Mutating a minibinder against UPF0201 protein M164_1168

The target is UPF0201 protein M164_1168 from Saccharolobus islandicus.

Target sequence: MVKVMVVAEVRPSEDVNKVLSAISNFFDFEKTNTRKEGIIDILVLEARTLKSLLKFHRVLRNERILDSARKYLMKGIEGNTIAFMIHKQAAAVGVLSFVDNDKESPLGAIKFYIEYQNPKEVVDWLAPRTAHGVPLWDNPIPPDV

Starting binder sequence: MKYILALIYEFMDKPNAMLLKFDSKEELEKEVEEKVDLILSDDDLDVEAKIKNGKIFLKITDDDGEEDDLMIVLATEDDDVSEFKKEYLEIKN

Backbone model:
């Protein structure tokens, strides 16, 4: 079963709709949930299909960051989950920028968790092998099984 | 007549193919030259290249030791797989 979850903090100085818009530049979520942790809201967005990441797939190619993306995605594999983070303020302007830790994004990072039985297949779909940043081939979207 | 370039590689532990169509052999040959040069010129890749039975075979290994195999084949819509010449592997030389 496929599950894509995206988590972001919403600080008191932030507009939740701008955070949602930033995430929607890359992710077509199906459900939203918000919980409060002190003065910060935790926004949790979910989808049950890899098709939720078609914008993400397109942006990786448009920005020509497949080499970097592959390294971050591969590094983020643990068990059946791919975990990684992107810069929140960059995302607000439609720019996908991977970060190594939460503090590299001043208002907290946007955190992605992709559950898939064979996570390397998702990596190979999103960020295939490149030469000079150019993908050597295109892989089809893996099935949702 | 259309010329078909087939890139054959592995995805999900199975052979997979990407097909590109061209109006002329010259356009196809230019694409092959550019693609092979792109791969061979990447300093982060260690590439073993050979031509066998008119097909180009590339074994690509990155700095982390991850390997990929790519086979490049020329075909036409009508009939035949044409042979690639060894000079395709010598593009960088």
């Amino acid at each position: 079963m496929v599950k894509v979850m995206v988590v972001a903090e919403v600080r008191p100085s932030e507009d939740v709709n701008k955070v949602l818009s930033a995430i929607s530049n890359f992710f077509d979520f199906e459900k939203t949930n918000t919980r409060k942790e002190g003065i910060i809201d935790i926004l949790v967005l979910e989808a049950r299909t890899l098709k939720s990441l078609l914008k993400f797939h397109r942006v990786l190619r448009n920005e020509r960051i497949l080499d970097s993306a592959r390294k971050y995605l591969m590094k983020g594999i643990e068990g059946n989950t791919i975990a990684f983070m992107i810069h929140k303020q960059a995302a607000a302007v439609g720019v996908l920028s991977f970060v190594d830790n939460d503090k590299e994004s001043p208002l907290g990072a946007i955190k992605f968790y992709i559950e898939y039985q064979n996570p390397k297949e998702v990596v190979d779909w999103l960020a295939p092998r490149t030469a000079h940043g150019v993908p050597l081939w295109d892989n089809p979207i893996p099935p949702d099984v | 007549m259309k010329y078909i370039l087939a890139l054959i590689y592995e995805f999900m532990d199975k052979p997979n193919a990407m097909l590109l169509k061209f109006d002329s052999k010259e356009e196809l040959e230019k694409e092959v030259e550019e693609k092979v040069d792109l791969i061979l010129s990447d300093d982060d890749l260690d590439v073993e290249a050979k031509i066998k039975n008119g097909k180009i075979f590339l074994k690509i290994t990155d700095d982390d030791g991850e390997e990929d195999d790519l086979m490049i084949v020329l075909a036409t819509e009508d009939d035949d797989v044409s042979e690639f010449k060894k000079e395709y592997l010598e593009i960088k030389n």

Every complex described here is a model, and every binding outcome is a prediction rather than a measurement.

Step 1 mutates the binder's methionine 18 to tryptophan, leucine 38 to serine and glutamate 66 to aspartate. Met18, on strand 2, rests against target Trp137, and Leu38, on helix 1, against target Ala131, His132 and Val134. Glu66, on strand 5, forms salt bridges with target Arg70, Lys120 and Arg129. Predicted affinity falls sharply, so the starting binder remains the working design. The variant cannot be placed reliably. Added bulk at 18, lost hydrophobic surface at 38 or shorter reach at 66 could each contribute.

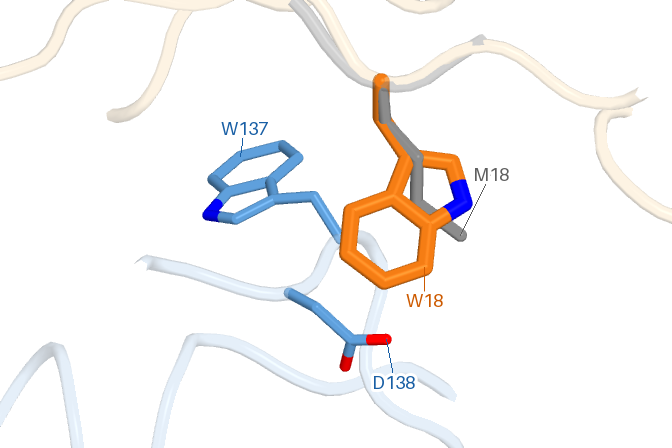
Methionine 18 to tryptophan, overlaid on the earlier pose, with the old side chain gray, the new one orange, and target Trp137 and Asp138 blue. Here and below, any dashes link polar atoms that lie close in one sampled model; a bond that most other predictions lack is treated as absent in the text.

Step 2 changes methionine 12 to asparagine and isoleucine 39 to leucine. Met12 lies in a loop against target Glu121 and Pro143, while Ile39, on helix 1, meets target Leu136. The pair is computed to be strongly unfavorable and is dropped. No dependable binding mode emerges. Asparagine may be too short and polar to cover the proline, and even leucine's different branching could disturb the fit.

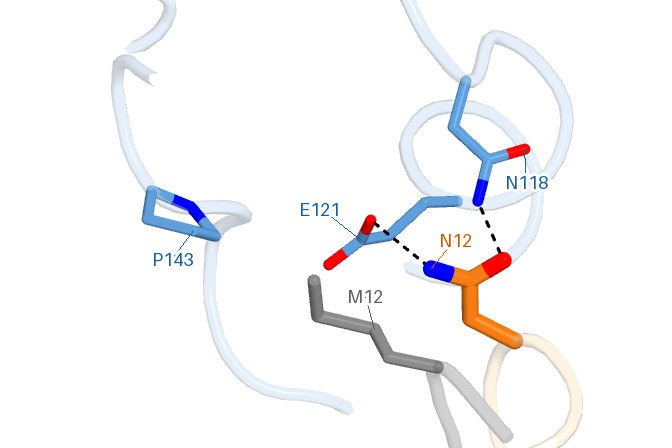
Methionine 12 to asparagine, with target Asn118, Glu121 and Pro143.

Step 3 takes phenylalanine 11 to glutamine, leucine 38 to phenylalanine and aspartate 68 to phenylalanine. Phe11, on strand 1, contacts target Asp124, Asn139 and Pro140, and Leu38 meets the target's His132 loop. Asp68, on strand 5, pairs with target Arg129 and touches Trp137. Computed binding goes far down, and the working design stands. The resulting geometry is uncertain, but losing a ring, crowding a loop and removing a salt bridge are all plausible costs.

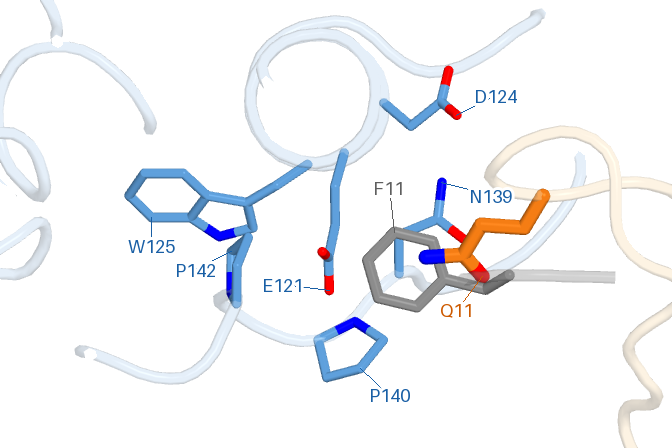
Phenylalanine 11 to glutamine, near target Asp124, Asn139 and Pro140.

Step 4 mutates tyrosine 9 to phenylalanine, phenylalanine 11 to alanine and leucine 70 to tyrosine. Tyr9 on strand 1 and Leu70 on strand 5 both touch target Trp137. Tyr9 also hydrogen-bonds to the backbone of target Asp138, and Phe11 covers the patch around target Pro140. Predicted affinity falls, and the mutations are discarded. Without a trustworthy placement, a gap left by alanine or crowding by the new tyrosine can only be suspected.

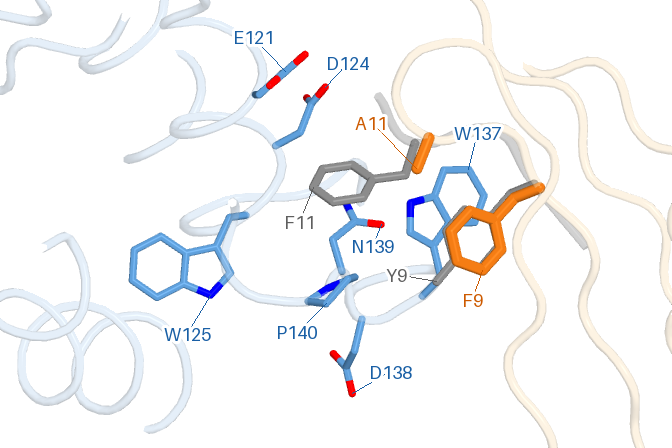
Phenylalanine 11 to alanine and tyrosine 9 to phenylalanine, overlaid on the earlier pose near target Asp124, Trp137, Asp138 and Pro140.

Step 5 changes aspartate 37 to glutamate on helix 1 and aspartate 78 to glycine in a loop. Neither aspartate has a lasting contact with the target. The modelled interface improves greatly, and this variant becomes the working design. The new residues make no lasting contact either, although binder Lys35 gains a hydrogen bond to the backbone of target Leu136. The effect may be indirect, and the contacts do not readily explain its size.

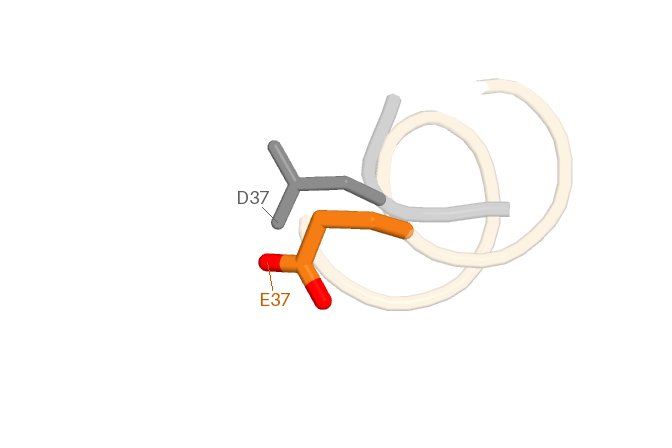
Aspartate 37 to glutamate, with no target residue near enough to show.

Step 6 takes aspartate 42 to histidine and aspartate 64 to arginine, both in loops. Asp42 sits against target Ala131 and His132 and hydrogen-bonds with the latter, while Asp64 only grazes target Lys71. Computed binding goes down steeply, and neither mutation is kept. His42 still touches the same residues but loses the hydrogen bonds, and Arg64 finds no regular partner. Binder Ser41 also loses its backbone bond to target His132, and binder Leu45 leaves target Ala131. This suggests that the small aspartate helps organize the grip on this loop.

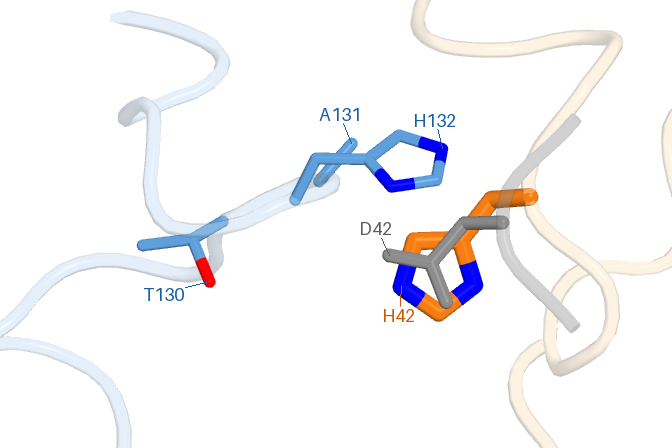
Aspartate 42 to histidine, with target Thr130, Ala131 and His132.

Step 7 mutates tyrosine 9 to valine, aspartate 13 to serine and tyrosine 88 to phenylalanine. Tyr9 contacts target Trp137 and the Asp138 backbone, loop residue Asp13 lies near target Glu121, and Tyr88, on helix 2, has no regular target partner. Predicted affinity rises, and all three join the working design. Val9 still touches Trp137 but gives up the hydrogen bond, while Ser13 and Phe88 make no lasting contact. Binder Met12 now reaches target Pro142, and binder Glu66 loses its packing against target Arg129 while keeping the salt bridge. Relief of repulsion between Asp13 and Glu121 is a plausible reason, though no mutation is isolated.

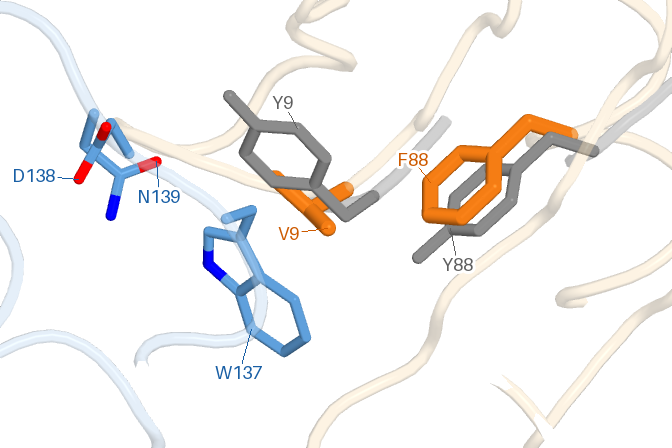
Tyrosine 9 to valine and tyrosine 88 to phenylalanine, with target Trp137, Asp138 and Asn139.

Step 8 changes glutamate 66 to proline and aspartate 68 to methionine. Both strand 5 acids pair with target Arg129, and Glu66 also bonds to it through the backbone and reaches target Arg70 and Lys120. The modelled interface deteriorates severely, so both acids stay. The variant finds no convincing position. It probably suffers from losing the charges that match this basic patch, and proline, which lacks an amide hydrogen, may also disrupt the strand.

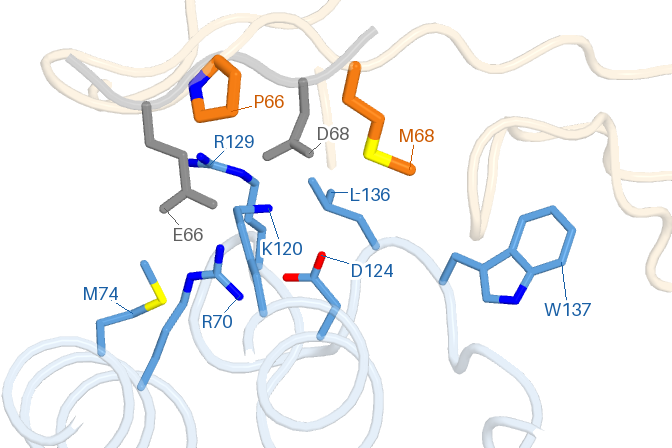
Glutamate 66 to proline and aspartate 68 to methionine, near target Arg70, Lys120, Arg129 and Trp137.

Step 9 takes valine 9 to phenylalanine and lysine 35 to leucine. Val9 touches target Trp137, and Lys35, on helix 1, bonds to the backbone of target Leu136. Predicted affinity is about unchanged, and the working design is retained. Phe9 keeps the tryptophan contact, while Leu35 merely brushes Leu136. Binder Met18 loses a contact with target Asp138, and binder Glu66 its salt bridge with target Arg129. Unless opposing effects cancel, the Lys35 hydrogen bond seems dispensable.

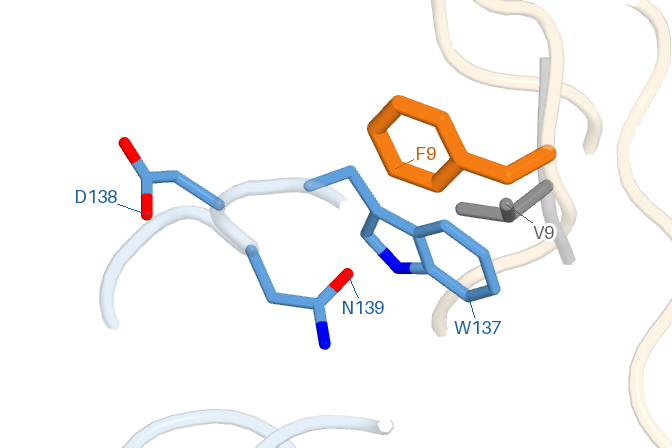
Valine 9 to phenylalanine, with target Trp137, Asp138 and Asn139.

Step 10 mutates lysine 35 to valine, isoleucine 39 to tyrosine and glutamate 66 to glutamine. Lys35 and Ile39 both meet target Leu136, and Glu66 faces the target's basic patch. This set is computed to be highly unfavorable and is not kept. Its placement is too uncertain to read contacts from. Neutral glutamine cannot form salt bridges, and tyrosine may be too large beside Leu136.

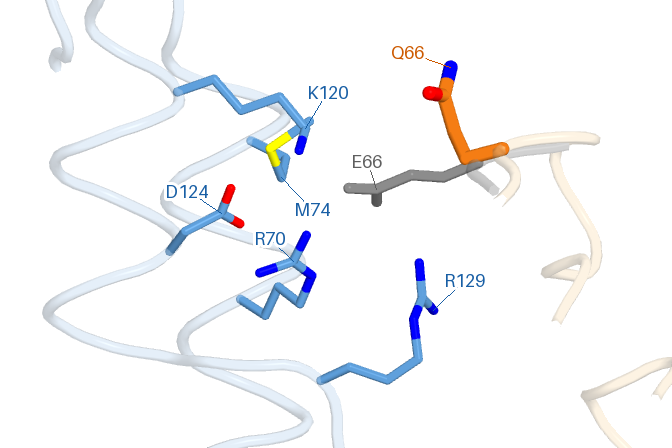
Glutamate 66 to glutamine, overlaid on the earlier pose near target Arg70, Lys120 and Arg129.

Step 11 changes phenylalanine 11 to valine, leucine 38 to phenylalanine and serine 41 to tyrosine. In the working design, Phe11 spans target Glu121, Asp124, Asn139, Pro140 and Pro142. On helix 1, Leu38 rests against the target's His132 loop and Ser41 hydrogen-bonds to that histidine. Predicted affinity falls a long way, leaving the working design as it is. No clear arrangement emerges. Valine may underfill the Phe11 site, while the new rings may crowd the loop.

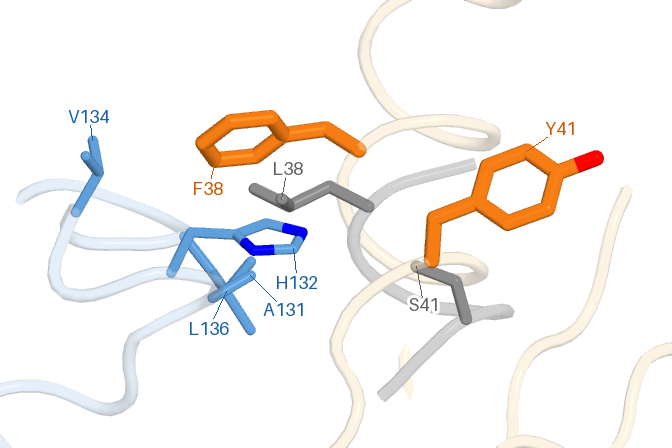
Leucine 38 to phenylalanine and serine 41 to tyrosine, with target Ala131, His132, Val134 and Leu136.

Step 12 takes valine 9 to phenylalanine and phenylalanine 11 to tyrosine. Val9 meets target Trp137, and Phe11 lies between the target helix bearing Asp124 and the loop bearing Pro140. Computed binding goes down sharply, and the pair is dropped. Phe9 still touches Trp137. Tyr11 hydrogen-bonds to Asp124 and contacts target Lys120 and Glu121, but leaves the loop. Binder Ser13 gains hydrogen bonds to Glu121, while binder Met12 loses target Pro142 and Pro143. Since Phe9 was tolerated in step 9, the added hydroxyl is the likelier cause, apparently trading valuable proline packing for polar contacts.

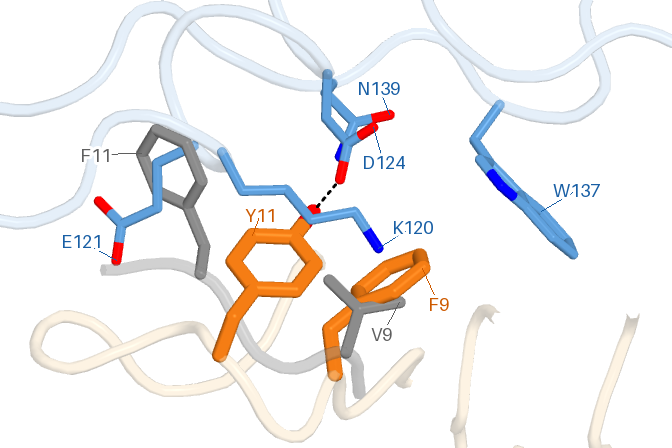
Phenylalanine 11 to tyrosine and valine 9 to phenylalanine, with the old binder overlaid on the new pose near target Lys120, Glu121, Asp124 and Trp137.

Step 13 mutates valine 9 to phenylalanine, asparagine 16 to histidine and glutamate 37 to asparagine. Val9 touches target Trp137, Asn16 on strand 2 touches target Pro140, and Glu37 has no lasting target contact. Computed binding holds roughly level, so the working design stays. Phe9 and His16 keep the same partners, and Asn37 finds none. Binder Ile60 and Glu66 gain packing against target Leu136 and Arg129, respectively, without evident benefit. The mutated positions appear fairly tolerant.

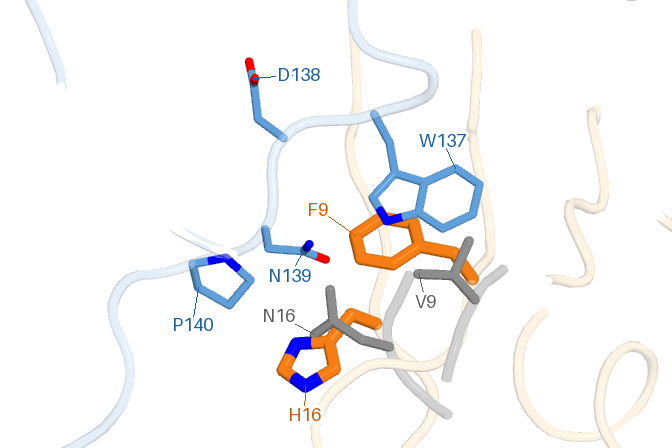
Valine 9 to phenylalanine and asparagine 16 to histidine, with target Trp137, Asp138, Asn139 and Pro140.

Step 14 changes methionine 12 to asparagine, asparagine 16 to histidine and lysine 86 to glutamate. Met12 lies across target Glu121, Pro142 and Pro143, Asn16 meets target Pro140, and Lys86, on helix 2, has no regular target partner. The modelled interface deteriorates greatly, and the variant is set aside. Asn12 hydrogen-bonds to Glu121 but loses the prolines, His16 keeps its contact, and Glu86 gains none. His16 was tolerated in step 13 and Asn12 also featured in step 2, so lost proline packing is the leading explanation, though the charge reversal at 86 may contribute.

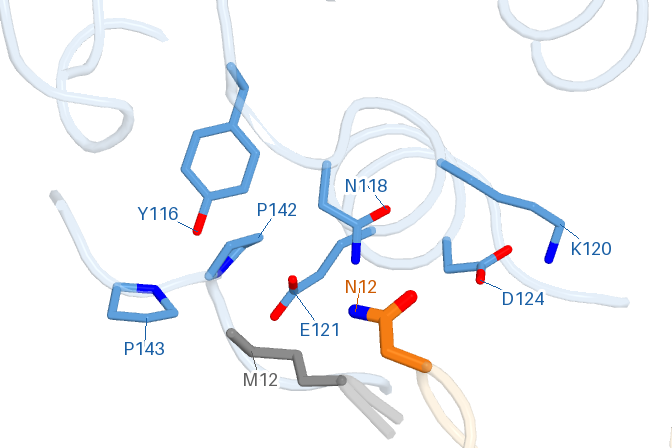
Methionine 12 to asparagine, near target Glu121, Pro142 and Pro143.

Step 15 takes leucine 7 to glutamate and phenylalanine 11 to isoleucine, both on strand 1. Leu7 lightly brushes target Leu136 and Trp137, while Phe11 spans the target's helix and proline-rich loop. Predicted affinity falls, and neither mutation is adopted. Glu7 only skims Leu136, and Ile11 retains just target Pro140. Hydrophobicity without the ring's reach is probably insufficient at 11, although a new charge near nonpolar residues could also be costly.

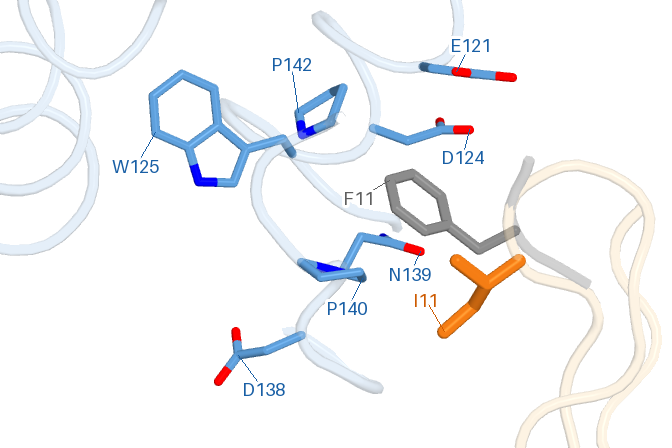
Phenylalanine 11 to isoleucine, near target Glu121, Asp124, Asn139, Pro140 and Pro142.

Step 16 mutates methionine 12 to tyrosine, aspartate 42 to tryptophan and leucine 70 to isoleucine. Met12 covers target Pro142 and Pro143, Asp42 bonds to target His132, and Leu70 touches target Trp137. The combination is computed to be very unfavorable and is discarded. The model offers no reliable contacts to inspect. Tryptophan may disrupt the bonding around His132, as histidine appeared to in step 6, but the other mutations could share the blame.

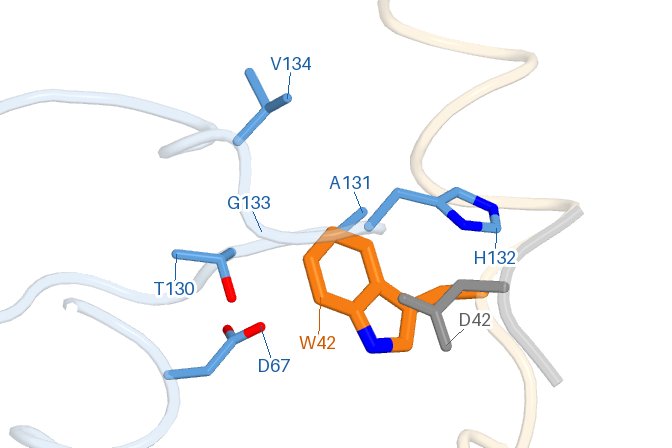
Aspartate 42 to tryptophan, overlaid on the earlier pose near target Ala131, His132 and Val134.

The best design overall is the one from step 7, with predicted affinity far above the start and a confidently modelled interface. It carries tyrosine 9 to valine, aspartate 13 to serine, aspartate 37 to glutamate, aspartate 78 to glycine and tyrosine 88 to phenylalanine.

Final binder sequence: MKYILALIVEFMSKPNAMLLKFDSKEELEKEVEEKVELILSDDDLDVEAKIKNGKIFLKITDDDGEEDDLMIVLATEGDDVSEFKKEFLEIKN

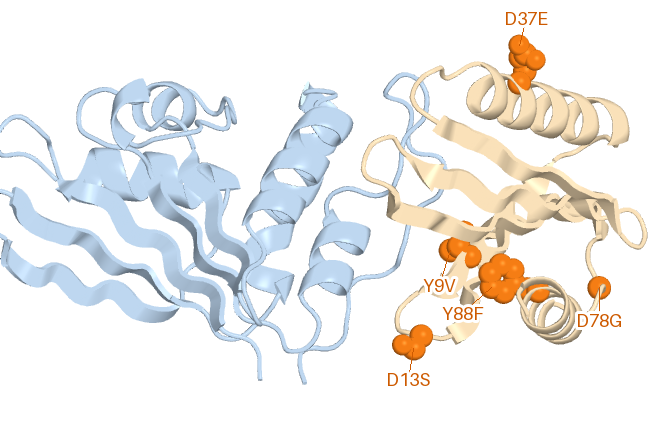
The whole final complex, with the target pale blue, the binder pale orange and side chains that differ from the start as orange spheres.

Because every step combines mutations, the preferences of single positions are inferences. The predictions favor a binder that covers the target's long loop from Arg129 to Pro143 with well-fitted nonpolar side chains. Phenylalanine at 11 and methionine at 12 suit the target's prolines. Binder Met18, Leu70 and either valine or phenylalanine at 9 surround target Trp137, with binder Ile39 against target Leu136. Around target His132, the predictions favor leucine at 38 and small hydrogen-bonding residues, serine at 41 and aspartate at 42.

They also favor matching charge: acids at binder positions 66 and 68, alongside Asp62, facing the target patch of Arg70, Lys120 and Arg129, and possibly a neutral residue at 13 near target Glu121. They argue against bulky rings at 38, 41 and 42, neutralizing the strand 5 acids, shrinking Phe11, or exchanging proline packing for new hydrogen bonds. The predicted gains come from variants that leave these anchors intact and mostly alter positions at the edge of the interface or outside it.